Designing a minibinder against pyridoxal kinase

A lone glutamate, set in a loop beside largely nonpolar helices, distinguishes this site on pyridoxal kinase, the enzyme that phosphorylates vitamin B6. The binder is a helical protein of 73 residues.

Target sequence: MGHPEKGCIVAPGVAEFLCQQALSYSDMVAPNLLELELLSGQEVSSVEQAVKAARELIAKGPKVVLVKHLSRAGYHTDRFEMLLVTVDQAWHISRPLVDFGTRQPVGVGDLTSGLLLVNLLQGVALDTALEHVTAAVYEVMLTTQAMGEYELQVVAAQDRIVTPNCCFKAEKL

Starting binder: SIEEKLLEFVEFFIEELKKEGMPEEELRKFRAKAKRMIKDASKSSDNRDDPLRAFVKIFAEYRKARRRLFESQ

Modelled complex:
């Protein structure tokens, strides 16, 4: 319920990501929908509005915006959707929801953000990185669910993080 | 380097734990453990060295430290 955001926002002055050099955690922000609205000052109720709001943030300093959960702004109410935006690209992806009943795993956002950053620092293209992270987190959630746990079982699932069995396609906007 | 970037993750997690009230002694223990994990990952470069696996272990350790913090409060 408390949907604490856990901003990945960090200090300015970090080297540009688009050259695949020196991307640091400080160049990427990973808001959820509420945080995106608050940081951009925009109401966001569609994918188009989410891209615009993300670009408002990019104009303020960050180079990469990951919208970690489009929620009501997405295309589909029955899927989990994310958006990855830079000054000149925007990628959308979705995956099935994973049901944990009345409990929800904690740390999905931090896991997603960290895995994405590792991909980008290794020089993986935006769409491929988004596809990998989406699949990897989905595999972790499935493993956690199958074990009957609420704490993300990232060590148990680490082989599926490196080489996910699932594949989800990023779509360029 | 990848090792330098993984150290940035460690400092990010340390700042989060610090904001949540973790004592300096426990922060030092977490940092030391995370640095050992990074060093061990670098040594296992028998063509399976993978920054993703190193991050996974650091993330798991961060989650464990955070849980201990809230249990002690």
């Amino acid at each position: 319920m408390g949907h604490p955001e856990k901003g990945c926002i960090v200090a300015p002055g970090v080297a540009e990501f688009l050259c695949q050099q020196a991307l640091s955690y400080s160049d990427m922000v990973a808001p959820n929908l509420l945080e995106l609205e608050l940081l951009s000052g925009q109401e966001v109720s569609s994918v188009e509005q989410a891209v615009k709001a993300a670009r408002e943030l990019i104009a303020k300093g960050p180079k990469v915006v990951l919208v970690k959960h489009l929620s009501r702004a997405g295309y589909h109410t029955d899927r989990f959707e994310m958006l990855l935006v830079t000054v000149d690209q925007a990628w959308h992806i979705s995956r099935p929801l994973v049901d944990f009943g009345t409990r929800q795993p904690v740390g999905v956002g931090d896991l997603t953000s960290g895995l994405l950053l590792v991909n980008l620092l290794q020089g993986v293209a935006l769409d491929t990185a988004l596809e990998h992270v989406t699949a990897a987190v989905y595999e972790v959630m499935l493993t956690t669910q199958a074990m009957g746990e609420y704490e993300l079982q990232v060590v148990a699932a680490q082989d599926r993080i490196v080489t996910p069995n699932c594949c989800f396609k990023a779509e360029k906007l | 380097s990848i090792e330098e970037k993984l150290l940035e993750f460690v400092e990010f997690f340390i700042e989060e734990l610090k904001k949540e009230g973790m004592p300096e002694e426990e922060l030092r223990k977490f940092r030391a453990k995370a640095k050992r994990m990074i060093k061990d990952a670098s040594k296992s470069s028998d063509n399976r060295d993978d920054p993703l696996r190193a991050f996974v272990k650091i993330f798991a350790e961060y989650r464990k430290a955070r849980r201990r913090l809230f249990e002690s409060q």

At the outset, binder R63 and R67 form salt bridges with that glutamate, E151. Also on helix 3, binder L52, F55, V56 and F59 cover target residues including L111, L115, V118, V154 and V162, while helix 1 rests against target G114, L117 and L121. Every structure and outcome here comes from a prediction, with no laboratory measurement behind it. Each variant is compared with the parent sequence, the best design up to that point.

1. Changing I to F at position 2 and R to L at position 48 is favored by the calculation. On helix 1, binder I2 only grazes target Q122, whereas F2 lies against L121 and Q122. In the binder loop, R48 has no lasting partner, but L48 meets target V118, N119, Q122 and H132. Added nonpolar burial probably helps, though the credit cannot be divided. This variant becomes the parent sequence.

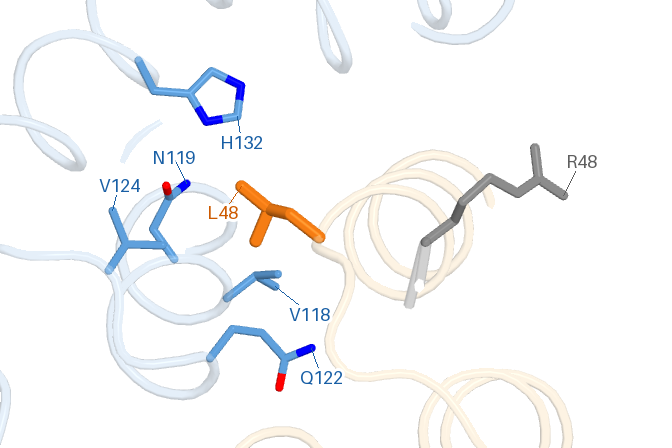
R to L at position 48, with the old binder overlaid on the new pose near target V118, N119, Q122 and H132; the old side chain is gray, the new one orange and the target residues blue. These views use one predicted model apiece and draw its polar contacts as dashes; the description keeps to bonds found in a majority of the models.

2. The variant with L to N at position 6, F to E at position 13 and F to L at position 70 comes out far behind in the prediction. Binder N6 only brushes target V118, which L6 covers, and E13 gives up the contact of F13 with target D110. Position 70 stays off the interface. Polar groups on this face of helix 1 plausibly weaken its packing, and D110 may repel a glutamate.

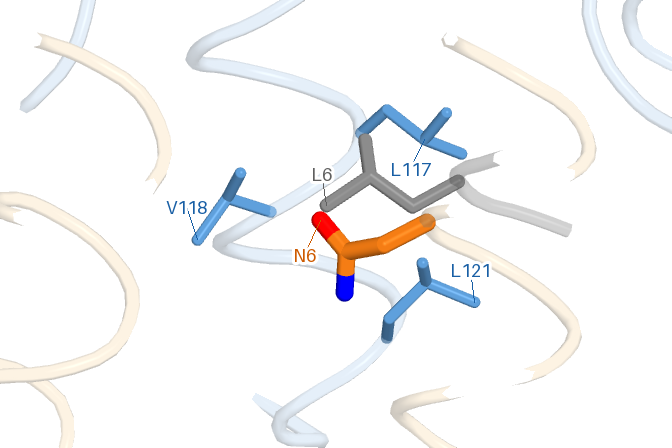
L to N at position 6, with target L117, V118 and L121.

3. Together, E to M at position 8 and D to P at position 49 are strongly disfavored. Binder M8 still touches target Y25, but P49 loses the contact of D49 with target V162, and the binder moves. Proline restricts the backbone and may reshape the loop, although either change could be responsible.

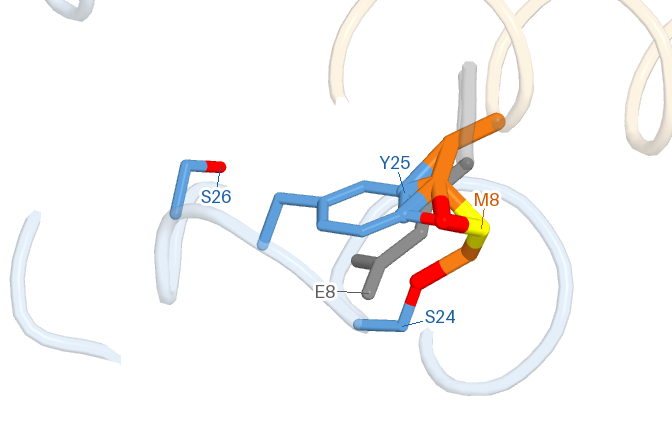
E to M at position 8, with target S24, Y25 and S26.

4. With L to Y at position 6, L to F at position 48 and F to Y at position 55, the design falls far behind. The pose shifts, and binder Y6 and F48 find no stable partners. Binder Y55 gains a hydrogen bond to the backbone of target D110 but loses L111. The new bond apparently does not repay the lost packing.

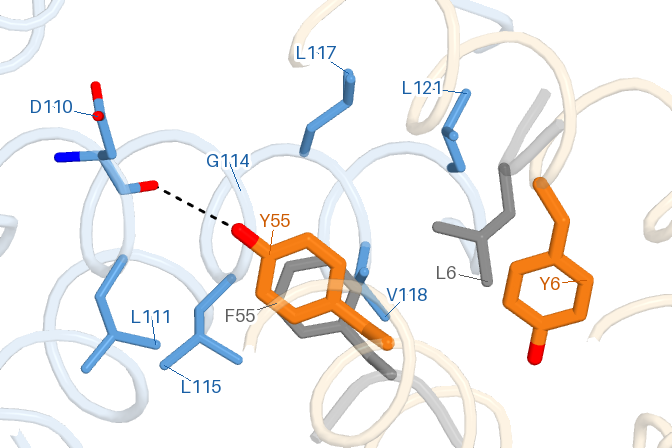
F to Y at position 55 and L to Y at position 6, with target D110, L111, G114, L115, V118 and L121.

5. The calculation disfavors S to A at position 45, R to L at position 53 and A to L at position 60. Binder position 45 touches no target residue, and L60 fits against target V154 and V155 more fully than alanine does. Binder L53 keeps target V162 but cannot reproduce the arginine's hydrogen bond to Q158 or salt bridge to D159, which is the likeliest cost.

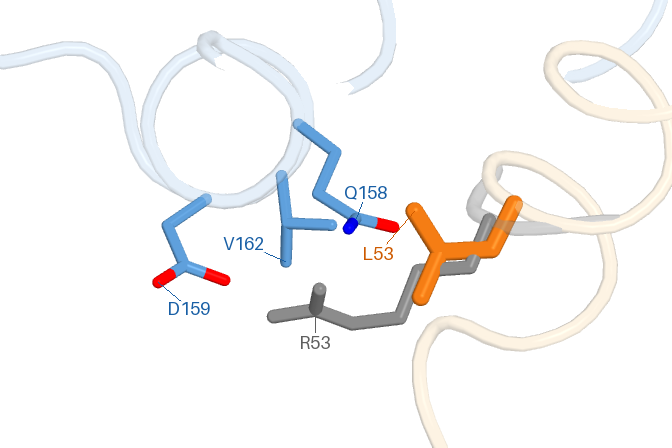
R to L at position 53, with target Q158, D159 and V162.

6. Combining L to E at position 48, A to V at position 60 and F to Y at position 70 puts the design behind. Binder E48 abandons the leucine's patch around target V118, and the pose changes. Binder V60 only skims target V154 and V155, as alanine does, and Y70 makes no contact. A charged side chain may be poorly suited to that partly nonpolar patch.

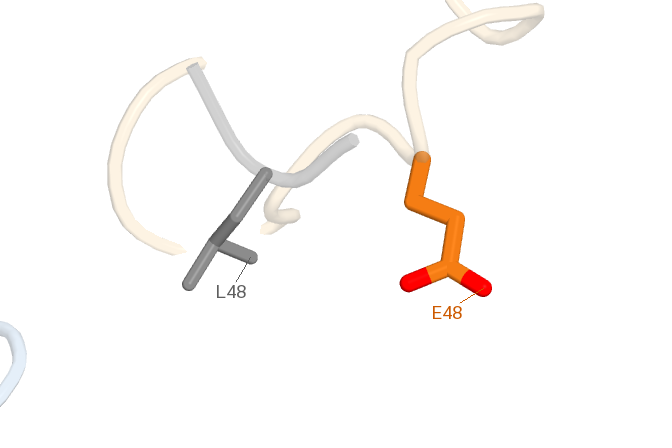
L to E at position 48, with the old binder overlaid on the new pose and no target residue near enough to draw.

7. The prediction is essentially unchanged by F to N at position 12 and L to W at position 48. Binder F12 only grazes target Y25 and D110 in this pose, so N12 has little to lose. Binder W48 keeps target N119 and Q122 and trades V118 and H132 for V124, suggesting that this patch accepts more than one hydrophobic shape. The parent sequence is kept.

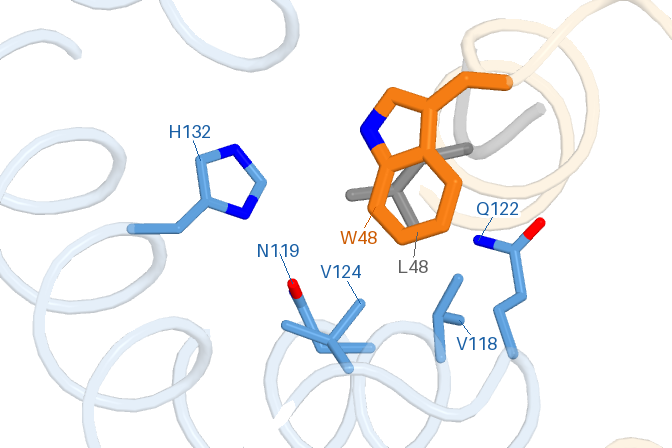
L to W at position 48, with target V118, N119, Q122, V124 and H132.

8. The pair K to S at position 5 and D to R at position 49 is heavily disfavored. Binder S5 still touches target L121 but loses the salt bridge to D27, while R49, like D49, meets target V162. The binder shifts, and F2, L6 and F13 all lose contacts. A shorter side chain at 5 or a reversed charge at 49 could each unsettle the fit.

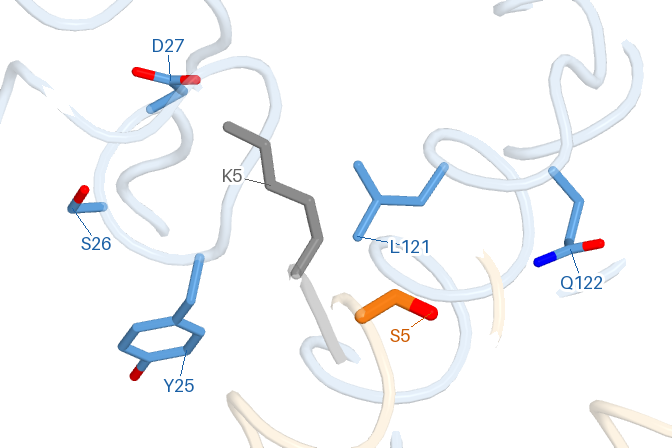
K to S at position 5, with target Y25, D27, L121 and Q122.

9. Changing E to L at position 8 and R to Q at position 66 comes out behind. Binder L8 loses the glutamate's contact with target Y25, and binder K5, L6 and F9 also lose contacts. Neither residue at 66 holds the target, so the disturbance along helix 1 is the more plausible cause.

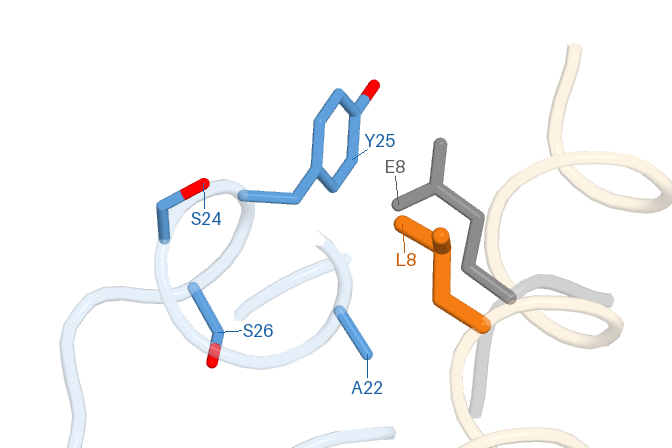
E to L at position 8, with target S24, Y25 and S26.

10. The variant with F to V at position 9, E to D at position 15 and E to K at position 16 comes out ahead. Binder V9 keeps target L117 but releases S113 and G114, and the pose shifts. Where the old glutamates had no partners, binder D15 meets target Y25 and K16 forms a salt bridge with D110. Binder E8 gains a hydrogen bond to the backbone of Y25, and F12 now lies across target Y25, M28, S113, G114 and L117. Some earlier contacts go, including binder K5 with target D27. The smaller valine may let helix 1 settle differently while lysine complements the target's charge, but no change is tested alone. All three enter the parent sequence.

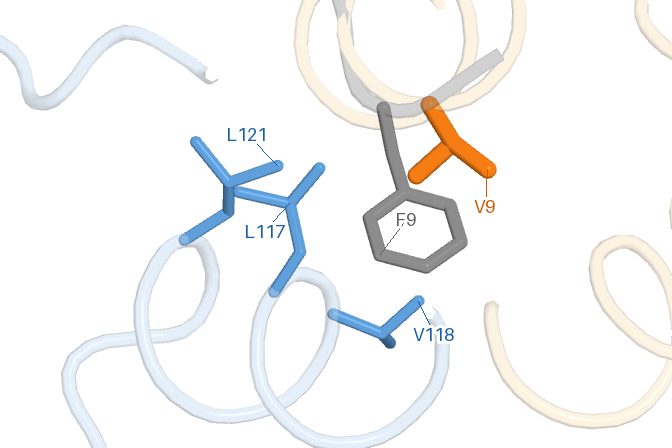
F to V at position 9, with the old binder overlaid on the new pose near target L117, V118 and L121.

11. The calculation is about indifferent to K to S at position 19 and R to M at position 66. Binder position 19 makes no target contact, and M66 loses only a glancing one with target V106. Both seem peripheral, and neither change is kept.

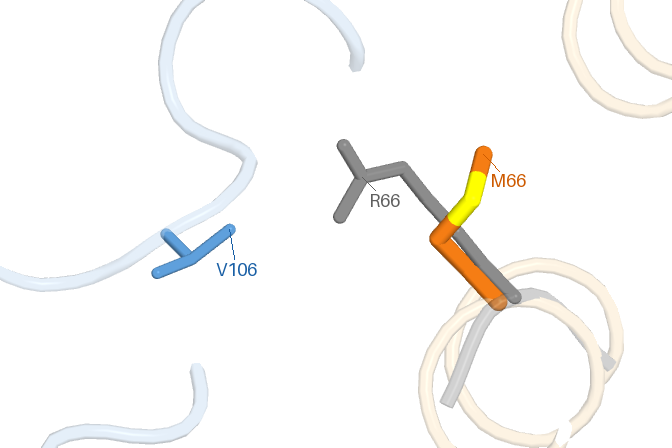
R to M at position 66, with target V106.

12. Taken together, F to R at position 12, D to Y at position 15 and R to I at position 63 are disfavored. Binder R12 keeps target Y25 and hydrogen-bonds to the backbone of M28, but no longer covers S113, G114 and L117. Binder Y15 loses target Y25, and I63 loses V106 and the salt bridge to E151. Position 12 probably matters more in this pose than in variant 7, though the lost charge pair could also explain the result.

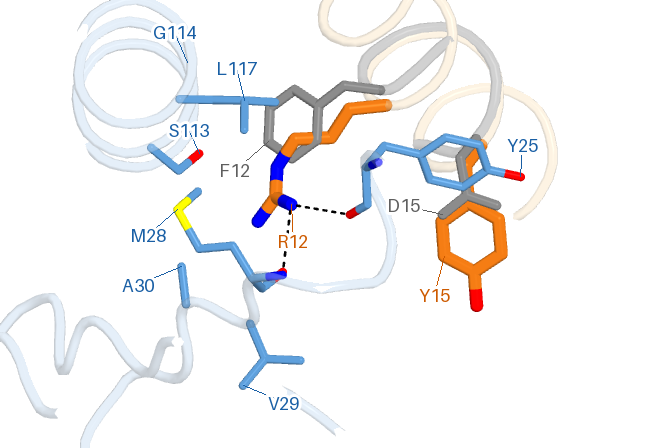
F to R at position 12 and D to Y at position 15, with target Y25, M28, S113, G114 and L117.

13. A variant with K to I at position 5, D to G at position 15 and A to V at position 60 comes out roughly level. Binder I5 adds target V118 and Q122 to the lysine's contact with L121, G15 loses target Y25, and position 60 remains marginal. Gains and losses may cancel, or each may be small. The parent sequence stands.

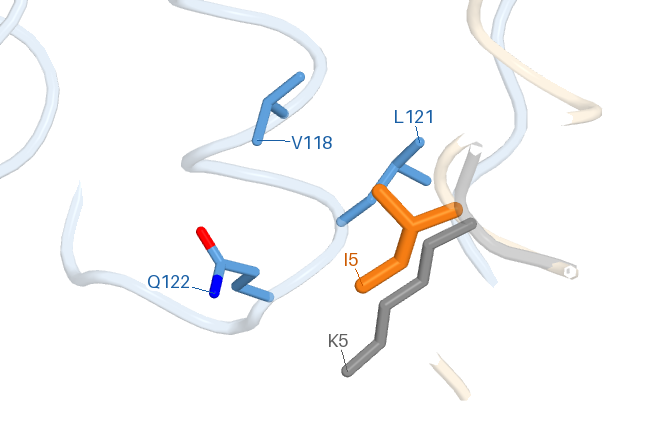
K to I at position 5, with target V118, L121 and Q122.

14. Changing E to H at position 8, F to N at position 55 and F to V at position 59 leaves the design far behind. Binder H8 loses the hydrogen bond to the backbone of target Y25. Binder N55 bonds to the backbone of target G114 but leaves L111 and L115, and V59 retains only target D110. Removing both rings probably hollows out the hydrophobic center of the interface.

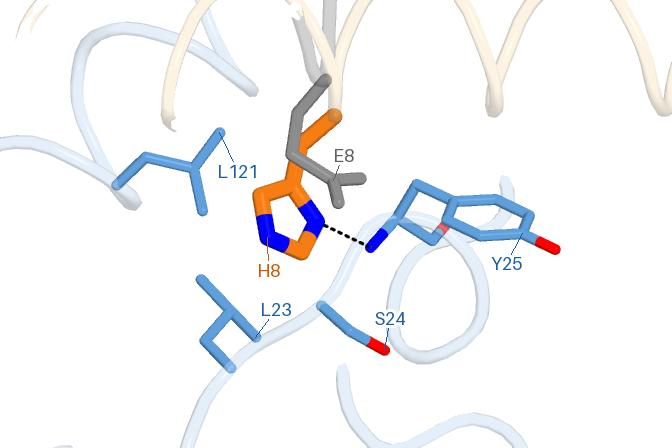
E to H at position 8, with target S24, Y25 and L121.

15. With A to V at position 54 and F to H at position 59, the prediction hardly moves. Binder position 54 stays clear of the target. Binder H59 loses target D110 but, unlike the valine of variant 14, still reaches L111 and V154, so a flat ring may suffice here. Neither change is carried forward.

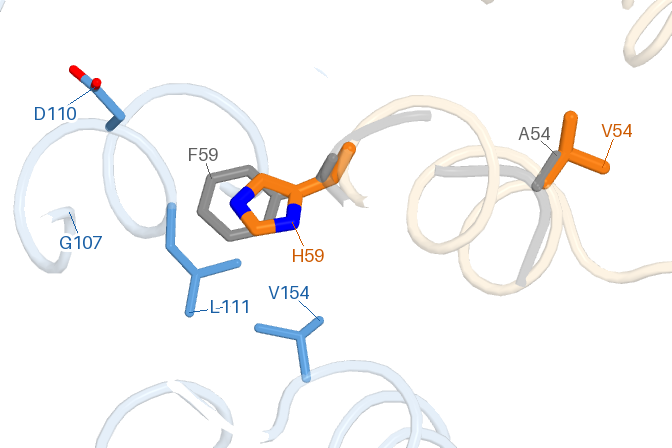
F to H at position 59 and A to V at position 54, with target G107, D110, L111 and V154.

The best design is variant 10, which also carries the changes of variant 1. It comes out far ahead of the start, with a confidently predicted interface.

Final binder: SFEEKLLEVVEFFIDKLKKEGMPEEELRKFRAKAKRMIKDASKSSDNLDDPLRAFVKIFAEYRKARRRLFESQ

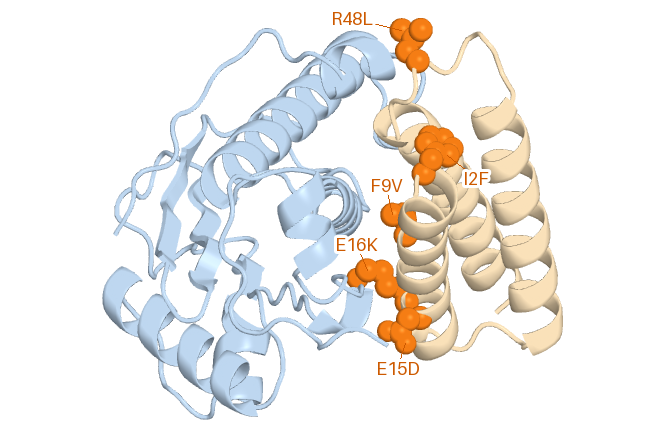
The final complex, with the target pale blue, the binder pale orange and side chains that differ from the start as orange spheres.

The predictions favor a hydrophobic center on binder helix 3: L52 against target V118 and V162, F55 against L111, G114 and L115, V56 against V154 and I161, and a ring at 59 over L111 and V154. Around it, they favor positive side chains facing the target's acids, with K16 at D110, R53 at D159, and R63 and R67 at E151. On binder helix 1, the preferred combination is a small hydrophobic residue at 9, F12 across the target surface from Y25 to L117, and E8 bonded to the backbone of Y25. Binder F2 and L48 help as a pair in the earlier pose but are not among the final design's main contacts.

The calculation disfavors variants that put polar groups at binder position 55, remove the arginine at 53 or 63, or replace L6, E8 or D49. Because these changes always come with others, each caution is an inference. Across the variants, a new backbone hydrogen bond appears to be a poor trade for lost hydrophobic packing.